# Reading a nanobody interface with S-adenosylmethionine decarboxylase

A glutamate on a strand of the target offers its carboxylate to both a lysine and a stretch of loop backbone in the starting nanobody. Nearby lies an aromatic surface of tryptophan and phenylalanines. The target is S-adenosylmethionine decarboxylase proenzyme from the Patescibacteria group, possibly a single domain of it. Every structure and binding effect described here is computed, not measured.

Target sequence: MITQRFHYIFDAWGISPKNLNNKKLVDSLLKDVSKICKMRIIGGPLVVQGMEYNPGISGFCIIDFSHISIHTFSGPGEVCVDIFSCKPFNPEEVKKYLLKKLKVKAKNLFFFQVNYPSRR

Starting nanobody: QVKLEESGGGLVQAGGSLRLSCAASGRDFSTYIVGWFRQTPGKERELVAAIMWSPGTTHYADSVKGRFTISRDNAKSTVYLQMNSLKPEDTAVYYCAAKRFGSGLAYWGPGTQVTVSS

In silico complex, binder last:
Amino acid sequence: MITQRFHYIFDAWGISPKNLNNKKLVDSLLKDVSKICKMRIIGGPLVVQGMEYNPGISGFCIIDFSHISIHTFSGPGEVCVDIFSCKPFNPEEVKKYLLKKLKVKAKNLFFFQVNYPSRR
Amino acid sequence: QVKLEESGGGLVQAGGSLRLSCAASGRDFSTYIVGWFRQTPGKERELVAAIMWSPGTTHYADSVKGRFTISRDNAKSTVYLQMNSLKPEDTAVYYCAAKRFGSGLAYWGPGTQVTVSS
Repeated sequence: MITQRFHYIFDAWGISPKNLNNKKLVDSLLKDVSKICKMRIIGGPLVVQGMEYNPGISGFCIIDFSHISIHTFSGPGEVCVDIFSCKPFNPEEVKKYLLKKLKVKAKNLFFFQVNYPSRR
Repeated sequence: QVKLEESGGGLVQAGGSLRLSCAASGRDFSTYIVGWFRQTPGKERELVAAIMWSPGTTHYADSVKGRFTISRDNAKSTVYLQMNSLKPEDTAVYYCAAKRFGSGLAYWGPGTQVTVSS
């Protein structure tokens, strides 16, 4: 069996900026996304407030199969989620969760798999 | 700062093919993420396929994988959706959308109708 990397980027926009300077939101996103991916957090979460010139909240955790990072951008009203894992997960379940949790419609979320070369 | 216009829609029999084009006017098209969405009456727009500025970074909805291919030609400021093996359930208005990270908004074309008859 060839080992692969499963790496997805989610970009959501159209989110109220006042809700994006919220450490509890980012903490809950890290924990909930980890559970949806059926992964255990083994380091963090680390959740910090960004600098005044780039306002928002940044969060990071080590999961048992690599990491999750989440950044909110309160100026433009955006959230970026980055999931890097050596274990497969269902990105559609993550999308459904993000739409509900961030209260955005499907037209306000892009997501992409980063493709890694592999021999099969 | 980008204006989008779709073309290539129309009526096609099931099993047929169409190629949609999303032509952009404006600066720096190569820095935009572009997606194709579709919408049927009474439903919200759904993402069909998306492409980042890198050719290897795409996404396809499960319902179109293996049948649709998204591509871009930055020299022509155009994104394409090749739609093969069309089914009646692919009938919808197809919209292209373009977005930069950090912009807070997306630009939308006016849409093009695709109708697949059985």

Numbering runs sequentially along each chain and follows no antibody convention. The glutamate is target E78. Each trial modifies the parent sequence, meaning the best design so far, and substitutions are carried forward only where stated.

Trial 1. Binder G104, in CDR3, hydrogen-bonds to target E78 through its backbone. What happens when G104K puts a positive charge beside that acid? Prediction: The variant underperforms badly in silico. No reliable bound structure emerges. The loop probably needs glycine's small size or backbone freedom more than it needs a complementary charge.

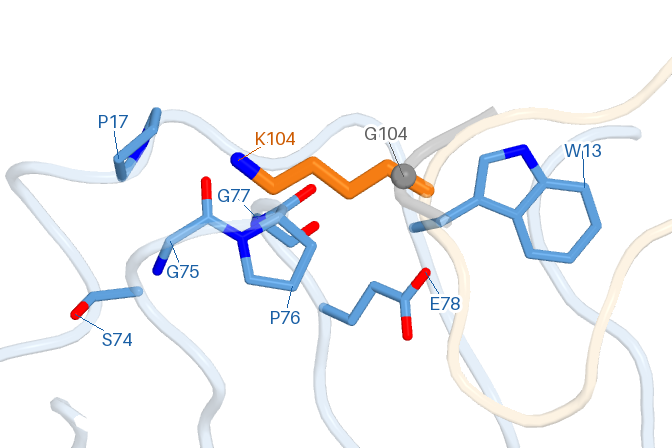
G104K is overlaid on the parent's pose near target W13, P76 and E78, with the old residue in gray, the new in orange and the target's in blue. These views use one predicted model apiece and draw its polar contacts as dashes; a bond that most other predictions lack is treated as absent in the text.

Trial 2. Binder I51 in CDR2 only grazes target F112, as L105 in CDR3 does target W13. What do I51L and L105R do together? Prediction: Predicted affinity rises, and both substitutions enter the parent sequence. The new residues remain just as peripheral, but binder H59 gains a hydrogen bond to target E92. The benefit may be indirect, and neither substitution can be credited alone.

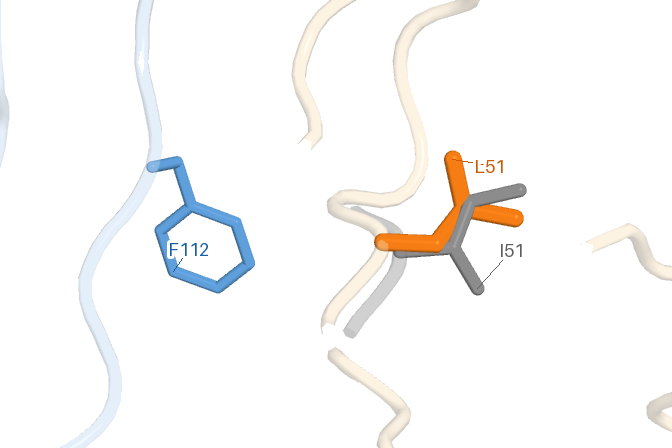
I51L is shown beside target F112.

Trial 3. The backbone of binder S103, in CDR3, also hydrogen-bonds to target E78. How does S103N, a somewhat larger polar residue, fare? Prediction: It is predicted to diminish binding sharply. The nanobody can no longer be placed with confidence. Asparagine may favor a different turn, pulling the backbone away from the carboxylate.

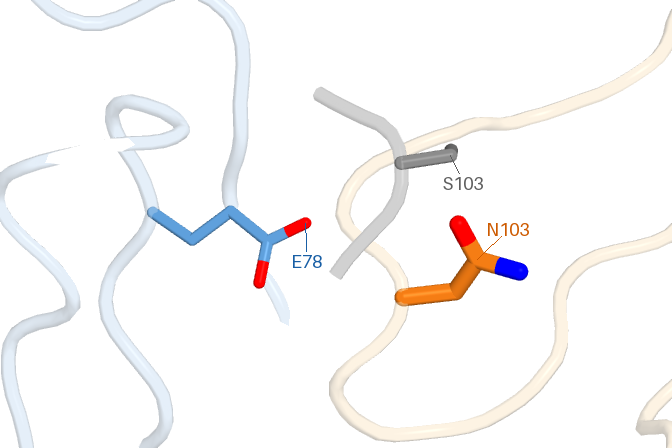
S103N is shown with target E78.

Trial 4. Binder V34 in CDR1 and A97 in CDR3 each make marginal contact with target F110. What follows from shrinking one and enlarging the other, with V34G and A97W? Prediction: Predicted affinity falls steeply. There is no dependable complex to inspect. Either a cavity left by valine or crowding from tryptophan could disturb the support beneath the loops.

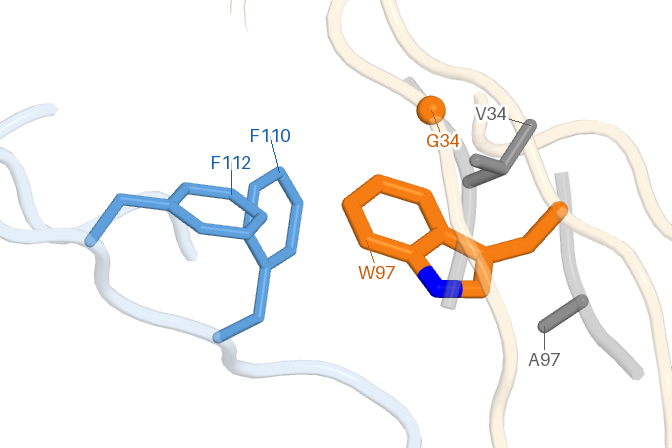
V34G and A97W appear with target F110 and F112.

Trial 5. Binder H59 in CDR2 hydrogen-bonds to target E92 and rests against target F111, while R100 in CDR3 skims target E78. What comes of lysine at both positions, H59K and R100K? Prediction: The pair greatly underperforms the parent sequence in silico. Its binding mode is uncertain. Losing the histidine ring is a plausible cause, given its closer involvement, but the substitutions are not separated here.

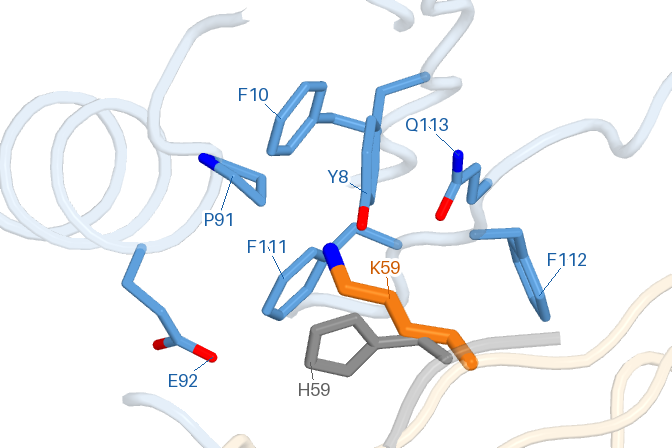
H59K is superimposed on the parent's pose near target Y8, E92 and F111.

Trial 6. Return to binder G104 and its backbone hydrogen bond with target E78. What does stiffening CDR3 with G104P do? Prediction: Predicted affinity falls far below that of the parent sequence. No trustworthy pose results. Proline lacks an amide hydrogen to donate, but lysine has one and also fares poorly, so the shared problem is probably the loss of glycine.

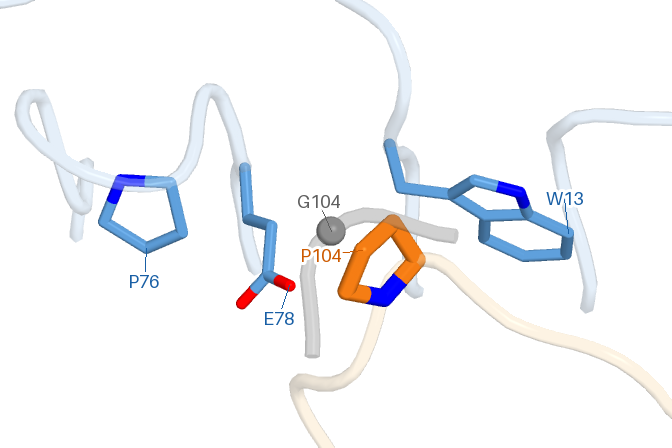
G104P is shown with target W13, P76 and E78.

Trial 7. In CDR3, binder F101 lies against target D11, and G104 bonds to target E78. Suppose the glycine changes places, through F101G and G104V: how does the design respond? Prediction: The combination is predicted to diminish binding severely. The bound arrangement is unresolved. Branched valine fits the pattern of trouble at position 104, although removing the phenyl ring may contribute.

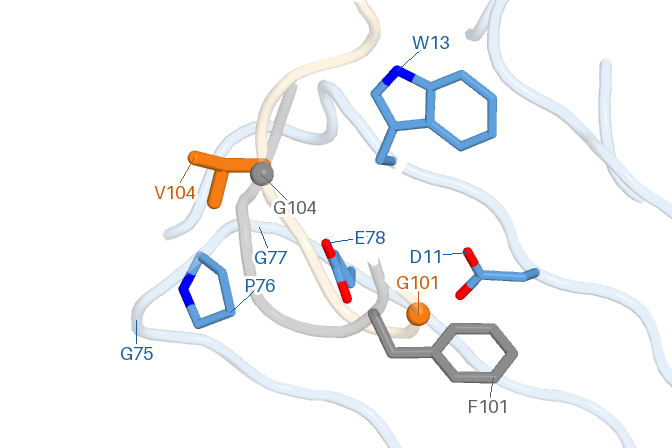
F101G and G104V are overlaid on the parent's pose beside target D11, W13 and E78.

Trial 8. Binder G56, in CDR2, makes a backbone hydrogen bond to target N115. What is the effect of giving it a side chain with G56L? Prediction: The variant outperforms in silico and becomes the parent sequence. L56 keeps that bond, adds a backbone-to-backbone bond with N115, and nestles against target N115 and P117, while binder T57 loses contact with target V114. The added backbone pairing is a likely source of the gain.

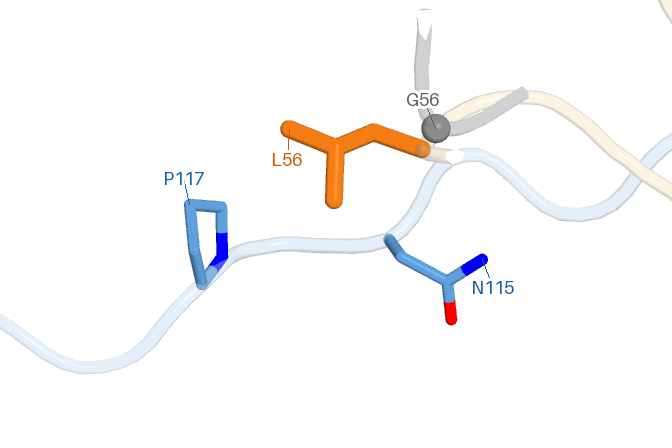
G56L is shown with target N115 and P117.

Trial 9. Binder A50, in CDR2, sits against target F110 and F112. How do these rings receive the larger hydrophobic group of A50V? Prediction: Predicted affinity falls by a wide margin. Valine touches the same rings, and binder H59 even gains contact with F112, so the contacts do not explain the loss. Perhaps the space is too tight for a branched side chain.

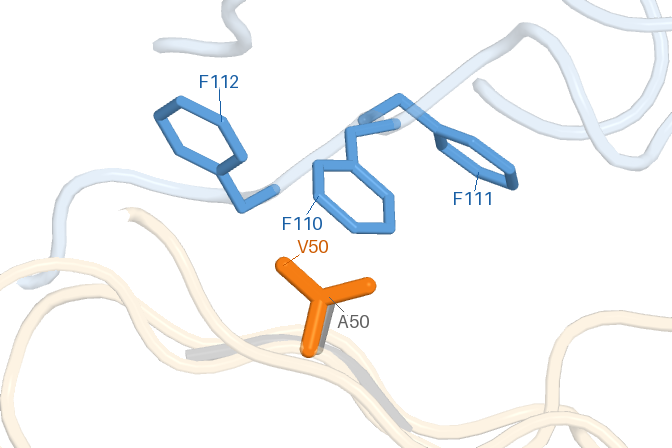
A50V appears beside target F110, F111 and F112.

Trial 10. Binder G35, in CDR1, scarcely reaches target F110. What happens when G35H introduces a ring there? Prediction: The substitution is predicted to diminish binding greatly. No convincing complex forms in the model. Histidine may find too little room between the nanobody and the target's aromatic strand.

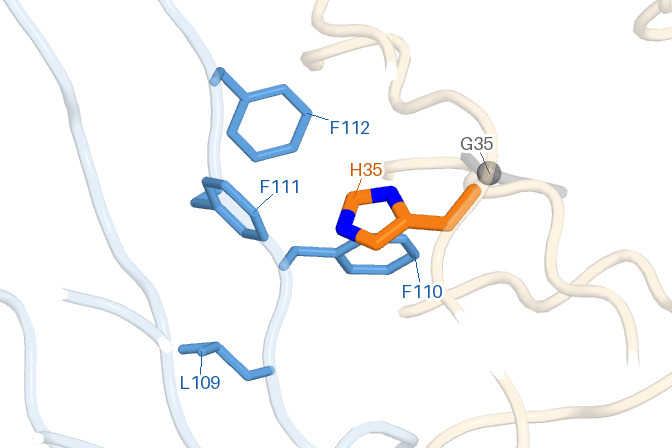
G35H is laid onto the parent's pose alongside target L109, F110, F111 and F112.

Trial 11. Binder K99, in CDR3, forms salt bridges with target D11 and E78 and leans on target W13 and F110. Does K99R, which keeps the charge, make a difference? Prediction: It is predicted to boost binding and joins the parent sequence. Arginine has the same partners, so any advantage presumably lies in geometry. Its flat guanidinium group may span the acids better while lying against the aromatic rings.

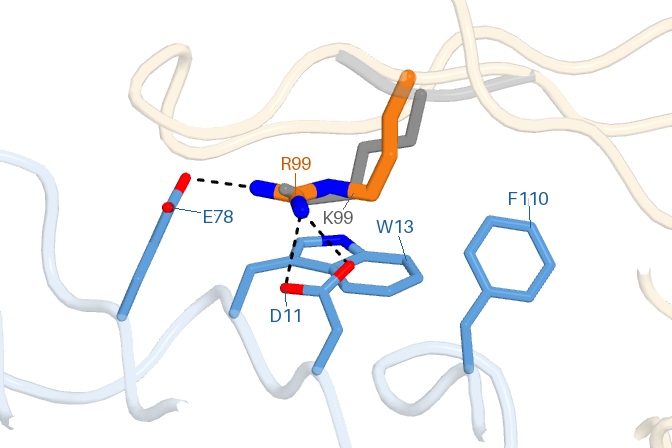
K99R is shown among target D11, W13, E78 and F110.

Trial 12. Binder L51 in CDR2 lightly brushes target F112, and F101 in CDR3 rests on target D11. What results from L51Y with F101L? Prediction: Predicted affinity is about unchanged, and the parent sequence stays. Y51 remains peripheral, and L101 only grazes target D11 and E78. Binder L56 loses its packing against target N115, and binder H59 its bond to target E92. These contacts appear dispensable here, unless opposing effects cancel.

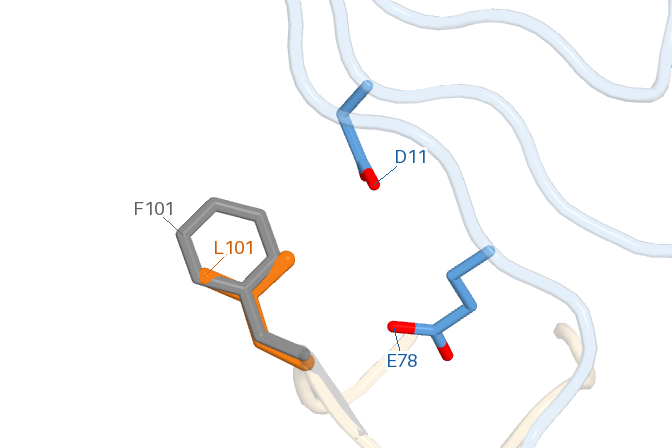
F101L is shown near target D11 and E78.

Trial 13. Binder L56 bonds through its backbone to target N115 and lies against N115 and P117. How does an aromatic replacement, L56F, compare? Prediction: The two perform about equally in silico, so leucine is retained. F56 preserves the backbone bonds but gives up the packing. This suggests that backbone pairing matters more here than the fit of the side chain.

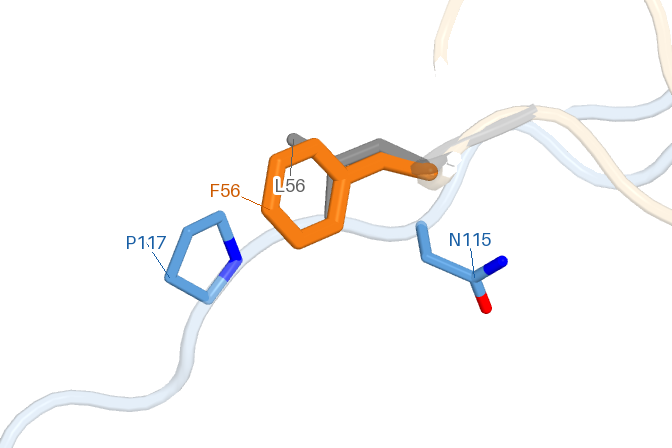
L56F appears with target N115 and P117.

Trial 14. In the current parent sequence, binder T57 in CDR2 contacts target F112 and V114. What does the longer, polar side chain of T57Q bring? Prediction: Predicted affinity holds roughly steady, and the substitution is not kept. Q57 makes only glancing contact with target F112, Q113 and N115, while binder H59 gains contact with target Y8. Either threonine's packing contributes little or the new contact compensates.

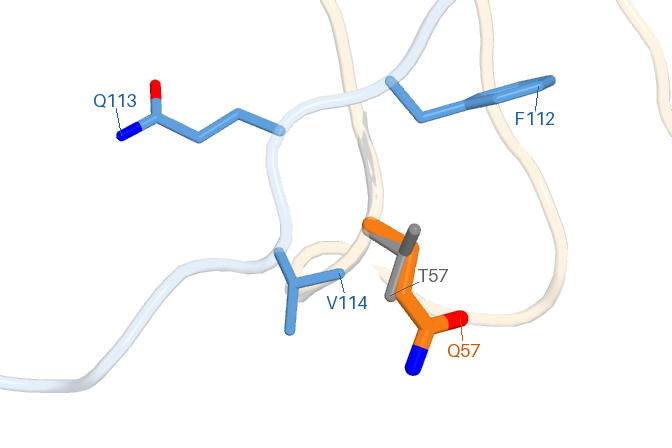
T57Q is shown beside target F112, Q113 and V114.

Trial 15. Binder R105, in CDR3, lies at the fringe of target W13 and E78. What happens when R105N removes its charge? Prediction: Predicted binding hardly changes, and arginine stays. N105 has only a faint contact with W13. A positive charge here therefore seems unnecessary, despite the nearby acid.

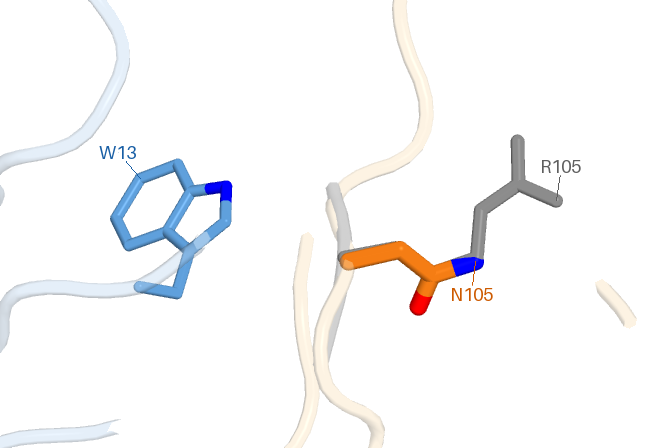
R105N is shown with target W13.

Trial 16. Binder G102 is another CDR3 glycine whose backbone bonds to target E78. How does it respond to the methyl group of G102A? Prediction: The variant roughly matches the parent sequence in silico and is not adopted. A102 maintains the hydrogen bond, so this part of the loop apparently has room for a small side chain.

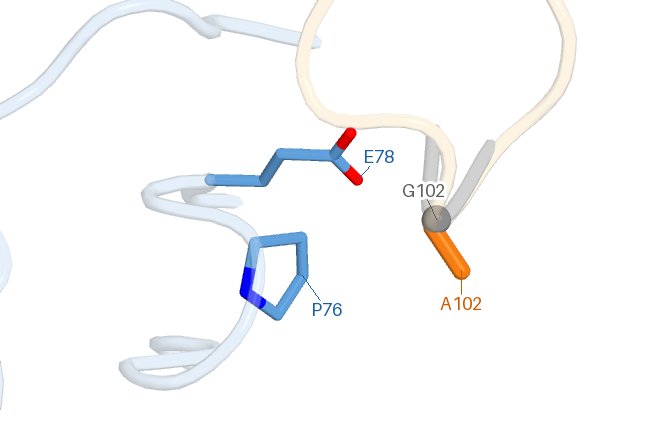
G102A appears near target P76 and E78.

Trial 17. Binder H59 hydrogen-bonds to target E92 and lies against target F111. What does the smaller polar residue in H59T do? Prediction: It underperforms in silico, and histidine stays. T59 contacts target F111 and F112 but loses the E92 bond, and binder L56 stops packing against target N115. The same losses carry no evident cost in trial 12, so they are an incomplete explanation. The shape of the histidine ring may matter as well.

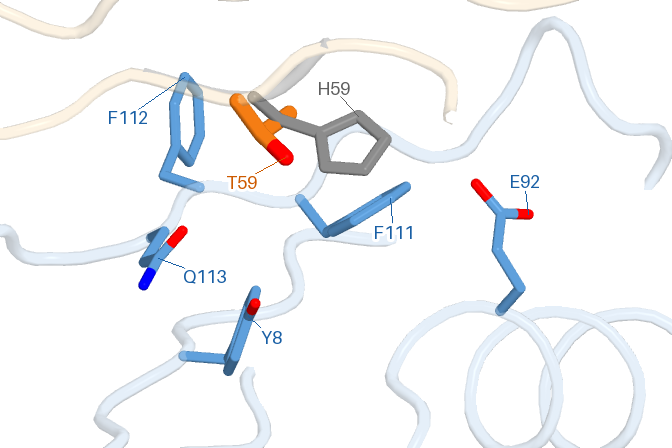
H59T is shown with target Y8, E92, F111 and F112.

The best design overall is the one from trial 11, carrying I51L, G56L, K99R and L105R. It far outperforms the starting nanobody in silico, and its interface is modelled with confidence.

Final nanobody: QVKLEESGGGLVQAGGSLRLSCAASGRDFSTYIVGWFRQTPGKERELVAALMWSPLTTHYADSVKGRFTISRDNAKSTVYLQMNSLKPEDTAVYYCAARRFGSGRAYWGPGTQVTVSS

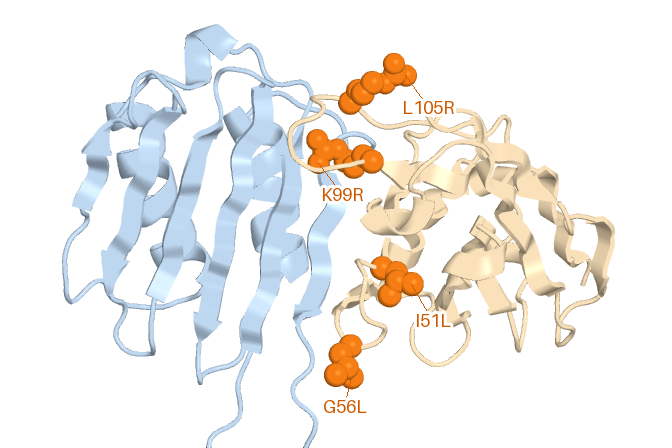
The whole final complex shows the target in pale blue and the binder in pale orange, with side chains that differ from the start as orange spheres.

What, then, does this target want from a binder? At target D11 and E78, the predictions favor a long cationic side chain from binder position 99, with arginine preferred to lysine, that also lies against target W13 and F110. They favor a CDR3 backbone that holds E78 through binder positions 102 to 104, with glycine or alanine at 102, serine at 103 and glycine at 104.

Along the target strand from F110 to F112, the modelled binder supplies a hydrophobic face of I33, F37, L47, A50 and M52, with alanine preferred to valine at 50 and histidine to threonine at 59. Farther along, binder T58 and L56 pair backbone to backbone with target Q113 and N115, and either leucine or phenylalanine serves at 56. Binder positions 51, 57, 101 and 105 look more permissive for the residues that preserve predicted affinity.

The predictions argue against replacing binder G104, putting asparagine at 103, or adding bulk at 35 or 50. They also disfavor V34G with A97W, and H59K with R100K, each tested only as a pair. Where a small binder residue sits beside a target ring or charge, a larger partner with matching chemistry can still lower predicted affinity.